How can a small protein grip a helical surface where glycines and alanines offer little to hold, and leucines lie among charged and polar side chains? That is the problem posed by this site on a bacterial antibiotic biosynthesis monooxygenase. All structures and binding outcomes here are computed predictions, not measurements.

The target sequence: MSSETPHISIKITMKAVSGKEEELSDLLSGAAKLVAATEPATLFWYATRIGTDTFTINDGFKDQSGVDAHFNGQVAAALKAKAGELVVGGWEHGVLPNVEQAAILSSI

The starting binder, a 73-residue miniprotein: MSSREILVLAFEEIIRLIEEEGASDKEVVKFIEKAIKENDFTPDETEVLEVVIKNAKEDLKPQAEFDLKVFKN

Modelled complex:
């Protein structure tokens, strides 16, 4: 049996462009099912909404290869293509600088 | 027609090929490769289509449905 204990977390915090909050919410709300179907190396994935316009992605991986696969996955590609429209600062200034990779000390 | 509009049409066609024509994964991949070759997609749009090809062993329809929703807005 593959022991898929998460050891790496990624957290991304994004601010929606004013007027695009629901579109970003819809993108992120649709993403978990796709991750479950297409990204076996992403061991958990969830998005959150903080107040009106702040959103997070939170996910976990066994190792760096899972992280790399996730950033090369469909959700990442779609978000990258839409970030200029949806996220304050776009991909380069509103998403990538807010990526926080951490070692997971424990999980259940 | 903009590359965004062509991208939307491509995902609509992928879903139709699977649902209405019973297209195999290989047939859908060939359609995507042709679409990339024949159209002037942006680099990011090309990446969206290429990821579908990379994940062709998984589930093509859910990818296309997600992308259609994302890019149709």
């Amino acid at each position: 049996m593959s022991s898929e204990t998460p050891h790496i977390s990624i957290k991304i915090t994004m601010k929606a462009v004013s007027g695009k909050e629901e579109e970003l919410s819809d993108l992120l709300s649709g993403a978990a099912k796709l991750v479950a179907a297409t990204e076996p190396a992403t061991l958990f994935w969830y998005a959150t909404r903080i107040g009106t316009d702040t959103f997070t992605i939170n996910d976990g991986f066994k190792d760096q290869s899972g992280v790399d696969a996730h950033f090369n996955g469909q959700v990442a590609a779609a978000l990258k293509a839409k970030a200029g429209e949806l996220v304050v600062g776009g991909w380069e200034h509103g998403v990538l600088p807010n990526v926080e990779q951490a070692a997971i000390l424990s999980s259940i | 027609m903009s590359s965004r509009e062509i991208l939307v049409l491509a995902f609509e066609e992928i879903i139709r090929l699977i649902e209405e024509e019973g297209a195999s994964d290989k047939e859908v991949v060939k359609f995507i490769e042709k679409a990339i070759k024949e159209n002037d997609f942006t680099p990011d749009e090309t990446e969206v289509l290429e990821v579908v090809i990379k994940n062709a062993k998984e589930d093509l329809k859910p990818q296309a449905e997600f992308d259609l929703k994302v890019f149709k807005n």

Each candidate makes substitutions in the baseline, the best binder so far.

How do V52L and D59N alter the way the binder recognises the target? Predicted recognition worsens sharply. In the baseline, binder Val52 in helix 3 makes a backbone hydrogen bond to target Gln74, while the binder's loop residue Asp59 grazes target Thr38. The candidate has no reliable bound structure, so contacts cannot tell us which substitution is responsible.

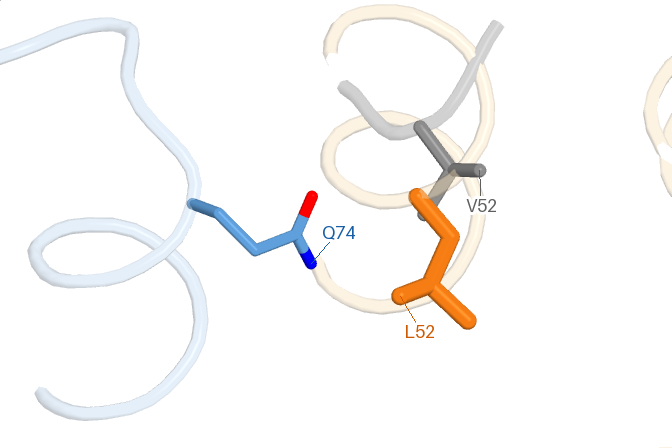
V52L is overlaid on the baseline pose beside target Gln74, with the old side chain gray, the new one orange and the target blue. Only one of the repeated predictions is pictured each time, with dashes for its possible hydrogen bonds; only those that persist from model to model count as bonds in the text.

Does binding survive D44Y and V51Y intact? No, it is predicted to weaken greatly. In binder helix 3, Asp44 rests against target Lys80 and Ala81, and Val51 against target Gly73 and Gln74. Tyrosine may be too bulky for one or both places, though the candidate's placement is too uncertain to say.

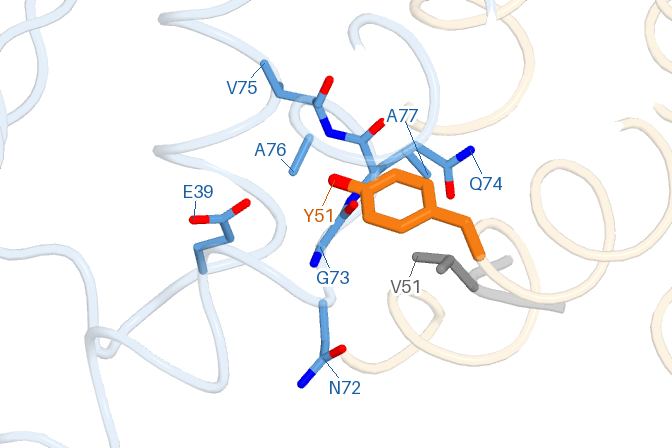
V51Y is overlaid on the baseline pose near target Gly73, Gln74 and Ala77.

Does V52L alone bind the target more tightly than the baseline? Yes, far more tightly in the prediction, and it becomes the baseline. Binder Leu52 keeps the backbone hydrogen bond and adds packing against target Gln74, while binder Val51 now reaches target Ala77. The longer side chain probably seats helix 3 more snugly. This also implicates D59N in the first candidate's loss.

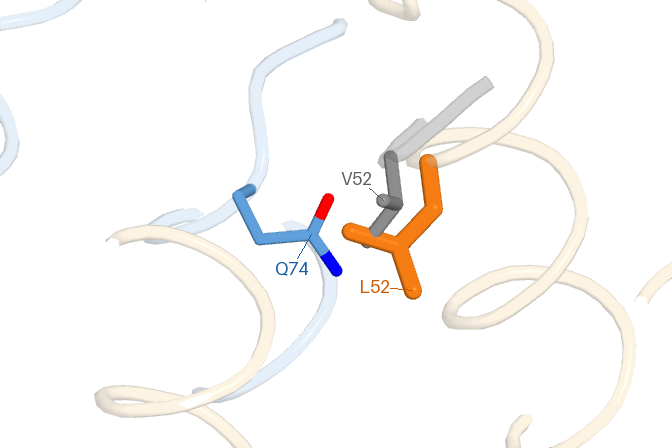
V52L is shown beside target Gln74.

With F66Y and V70W, does the binder become less sticky toward the target? Yes, it is modelled as much less sticky. In binder helix 4, Phe66 nestles among target Leu27, Gly30, Ala31, Leu34, Val75 and Ala78, and Val70 meets target Leu27 and Lys82. Enlarging both may crowd this patch, but no dependable complex emerges.

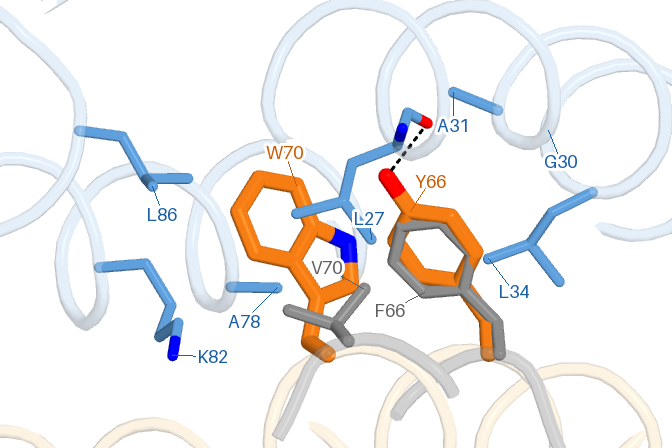
F66Y and V70W are shown with target Leu27, Ala31, Leu34 and Lys82.

Is the candidate with E58K and P62L worse at binding than the baseline? No, it is predicted to be better, and both substitutions are kept. In the binder's loop, Lys58 touches target Thr38 as the glutamate does. In binder helix 4, Pro62 only brushes target Leu34, whereas Leu62 lies against target Lys33 and Leu34. The added nonpolar contact is a plausible cause, although the charge reversal may contribute.

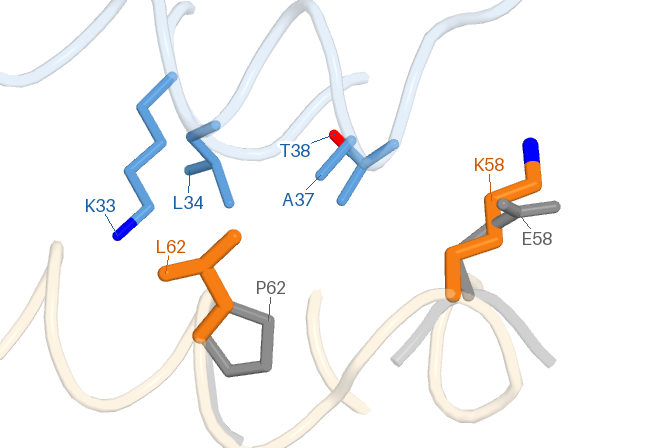
P62L and E58K are shown with target Lys33, Leu34 and Thr38.

How does F66I alter recognition? Computed recognition is much poorer, with no trustworthy docking arrangement. Isoleucine is hydrophobic but short and branched, so it probably cannot span the surface from target Leu27 to Ala78 as the flat ring does.

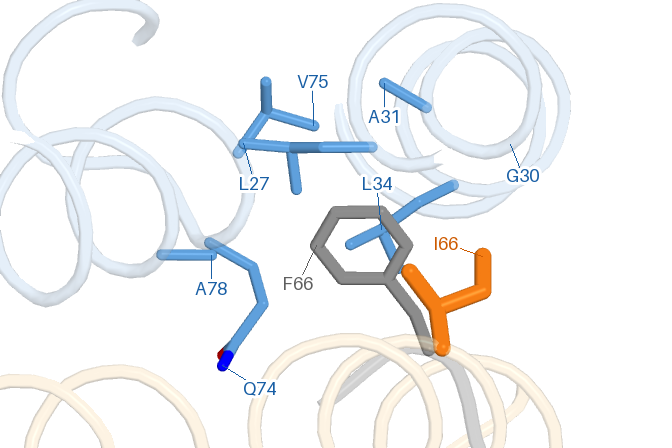
F66I is shown among target Leu27, Gly30, Leu34 and Ala78.

Does binding survive F66Y alone intact? No, predicted binding falls steeply. Binder Tyr66 hydrogen bonds to the backbone of target Leu27 but gives up packing against that residue and target Ala78, and binder Leu62 loses target Lys33. The new bond apparently does not repay the cost of fitting a hydroxyl into a nonpolar patch.

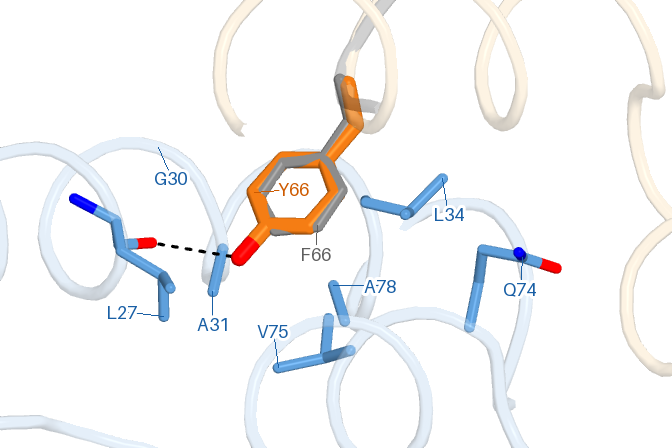
F66Y is shown among target Leu27, Ala31, Leu34 and Val75.

Does the candidate with D59N and F71Q bind more tightly than the baseline? No, binding is expected to be far weaker. Binder Asp59 only skims target Ala37 and Thr38, while binder Phe71 in helix 4 covers target Ala78, Ala81 and Lys82. Polar glutamine seems a poor replacement for that ring, but D59N is already suspect, and the new contacts cannot be assigned reliably.

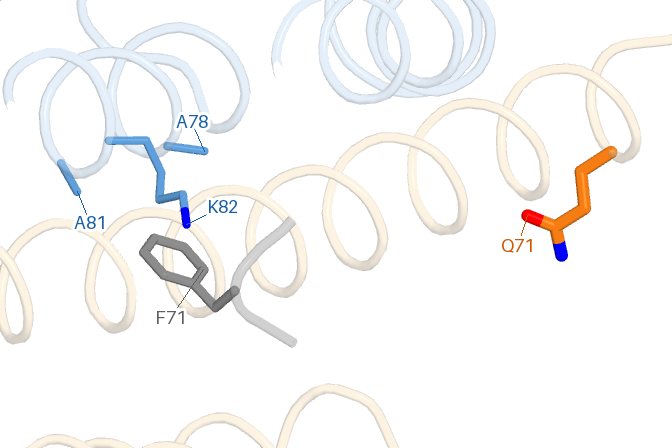
F71Q is overlaid on the baseline pose near target Ala78, Ala81 and Lys82.

With L62I and V70M, does the binder become less sticky? Yes, much less so in the model. Binder Ile62 keeps target Leu34 but trades Lys33 for Ala37. Binder Met70 touches target Leu27 and has a backbone hydrogen bond to target Lys82, yet lacks valine's packing against that lysine. Binder Phe66 also loses target Leu27, suggesting that shape matters even among hydrophobic residues.

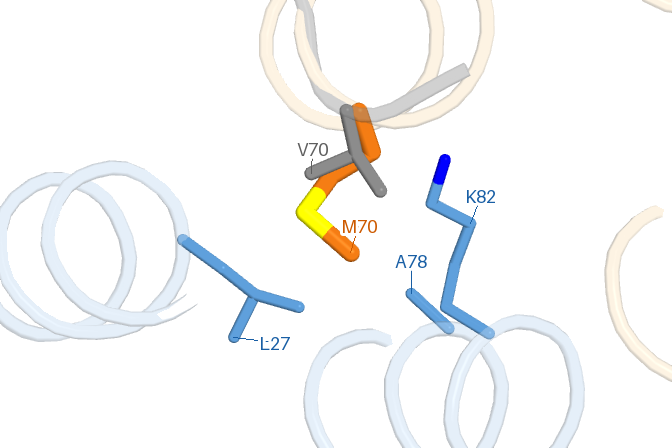
V70M is shown with target Leu27, Ala78 and Lys82.

Is F71W worse at binding than the baseline? Yes, it is predicted to be far worse. Binder Trp71 retains target Ala81 and Lys82 but loses Ala78. The larger ring may be unable to settle as closely against the target helix.

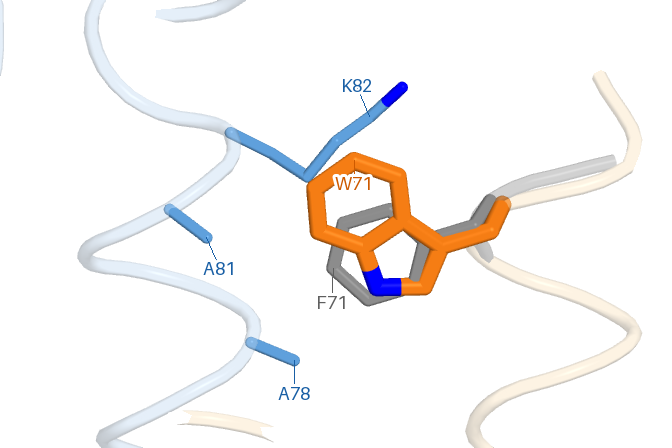
F71W is shown with target Ala78, Ala81 and Lys82.

How does F66L alter recognition? Modelled recognition deteriorates greatly, and the binder's position becomes uncertain. Like isoleucine, leucine lacks a flat face to lay over target Gly30 and Ala31. Together with the tyrosine result, this suggests that the site prefers a plain aromatic ring.

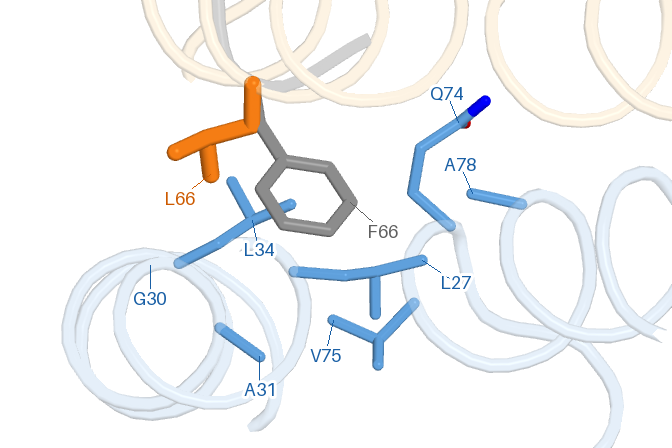
F66L is overlaid on the baseline pose near target Gly30, Ala31 and Leu34.

Does binding survive E47S and L62D intact? No, it weakens severely in the prediction, leaving no credible complex. Serine cannot form the salt bridge that binder Glu47 in helix 3 makes with target Lys80, and aspartate puts a charge where binder Leu62 meets target Lys33 and Leu34. Either change could be costly.

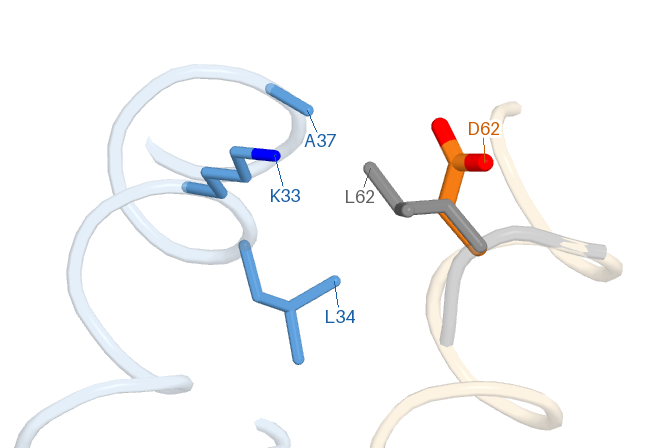
L62D is shown with target Lys33, Leu34 and Ala37.

Does the candidate with Q63T and D67L bind more tightly than the baseline? Yes, predicted binding is tighter, and both helix 4 substitutions carry forward. Binder Thr63 keeps target Leu34 and exchanges Thr38 for Gln74. Binder Leu67 lies against target Gln74 without aspartate's hydrogen bond.

Elsewhere, binder Lys58 gains a hydrogen bond to the backbone of target Thr38, and binder Asp44 gains contact with target Lys80. Binder Val51, Leu52 and Phe66 lose packing with target Ala77, Gln74 and Leu27, respectively. Removing a partly buried charge may help, but neither substitution can be credited alone.

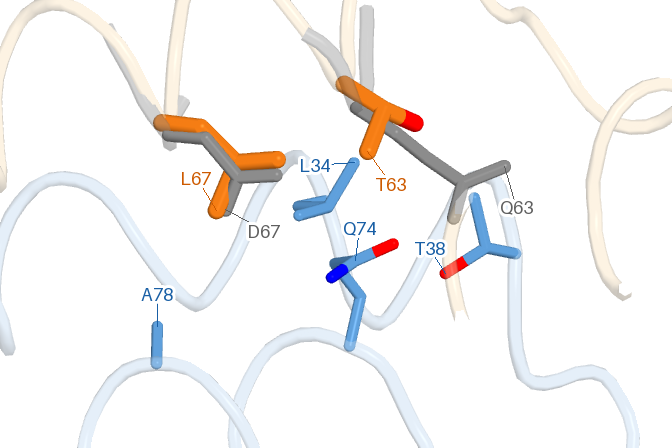
Q63T and D67L are shown with target Leu34, Thr38 and Gln74.

With V48L and V51N, does the binder become less sticky? Yes, it is computed to be far less sticky. In binder helix 3, Leu48 adds target Ala78 to valine's contact with Ala77, while Asn51 loses target Gly73. Binder Phe71 loses target Ala78, and binder Leu52 its backbone hydrogen bond to target Gln74. The new leucine may displace its neighbours, or asparagine may fit poorly.

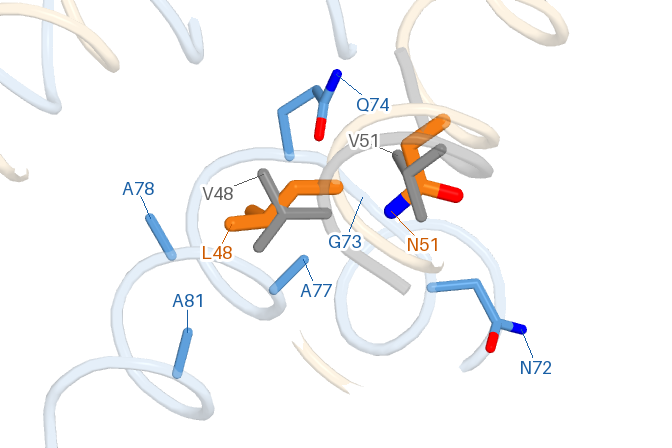
V48L and V51N are shown with target Gly73, Gln74, Ala77 and Ala78.

Is F71L worse at binding than the baseline? Yes, far worse by prediction, with no well-defined placement. Leucine probably covers target Ala78, Ala81 and Lys82 less fully than phenylalanine. Since tryptophan also fares badly, fit seems to matter more than bulk.

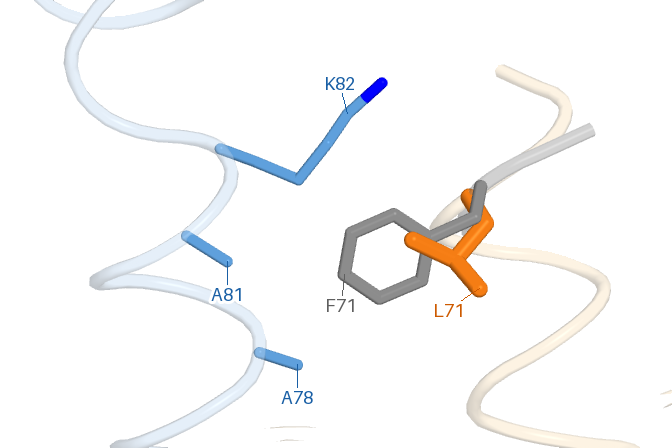
F71L is overlaid on the baseline pose near target Ala78, Ala81 and Lys82.

How do V48A and T63Q alter recognition? Predicted recognition drops sharply. Binder Ala48 no longer reaches target Ala77, while the restored binder Gln63 touches target Thr38 and hydrogen bonds to target Gln74. Binder Leu52 loses its backbone bond to that same residue, and binder Phe71 loses target Ala78. The new hydrogen bond seemingly cannot offset these losses.

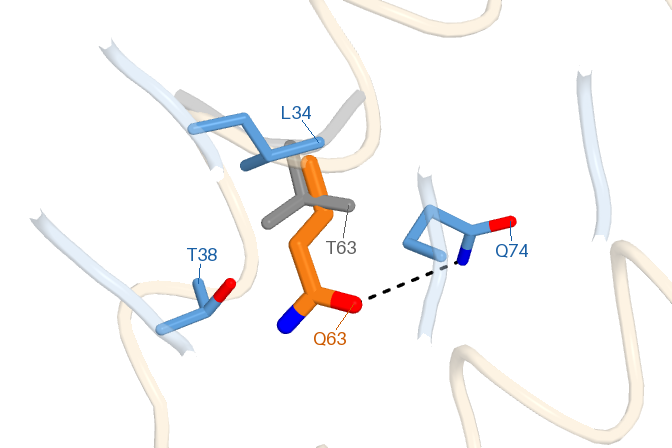
T63Q is shown with target Leu34, Thr38 and Gln74.

Does binding survive E47D and L67K intact? No, it is expected to weaken greatly. The shorter binder Asp47 loses the salt bridge to target Lys80 and merely grazes target Ala77. Binder Lys67 and Val51 gain hydrogen bonds to target Gln74, but binder Val48 and Leu52 lose theirs. Either the shortened reach or this rearrangement could explain the loss.

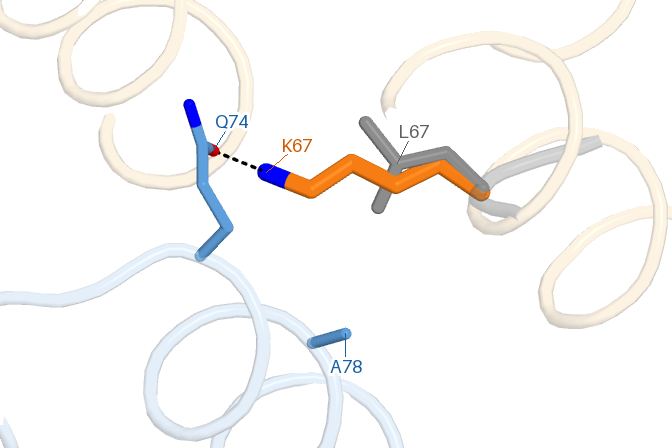
L67K is shown with target Gln74 and Ala78.

Does K58L bind more tightly than the baseline? No, predicted binding is essentially unchanged, so the lysine stays. Binder Leu58 still touches target Thr38 without the hydrogen bond to its backbone, and binder Phe66 regains target Leu27. That bond may be worth little, or the changes may cancel.

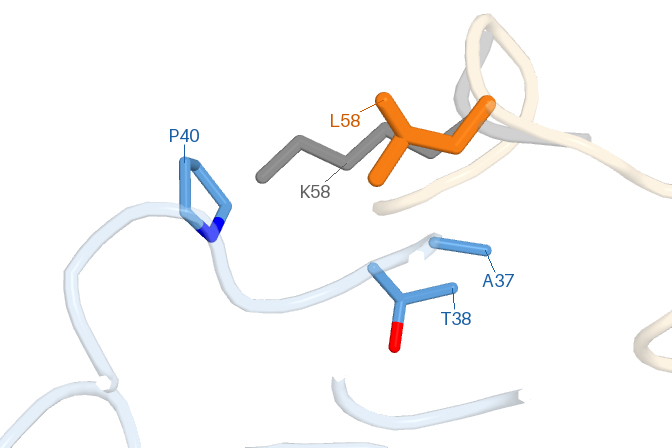
K58L is shown with target Ala37, Thr38 and Pro40.

The best design carries V52L, E58K, P62L, Q63T and D67L. It has a confidently modelled interface and is predicted to bind far better than the start.

Its sequence: MSSREILVLAFEEIIRLIEEEGASDKEVVKFIEKAIKENDFTPDETEVLEVLIKNAKKDLKLTAEFLLKVFKN

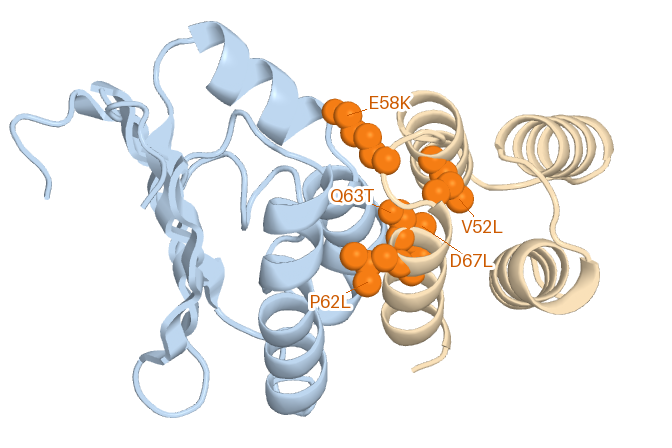
The final complex shows the target in pale blue and the binder in pale orange, with side chains that differ from the start as orange spheres.

What, then, does this target want from a binder? The predictions most clearly favor two phenylalanines on binder helix 4: Phe66 over target Gly30, Ala31 and Leu34, and Phe71 over target Ala78, Ala81 and Lys82. They also favor leucine over valine at binder position 52, beside target Gln74.

Evidence from paired substitutions is less direct. It supports valines at binder positions 48, 51 and 70, leucines at 62 and 67, threonine at 63, aspartate at 59, and a glutamate at 47 long enough to reach target Lys80. Binder position 58 accepts lysine or leucine.

The predictions argue against replacing either phenylalanine with an aliphatic chain or a larger aromatic group, against putting polar groups into nonpolar contacts, and against buying a new hydrogen bond at the expense of the rings' fit against target Ala78.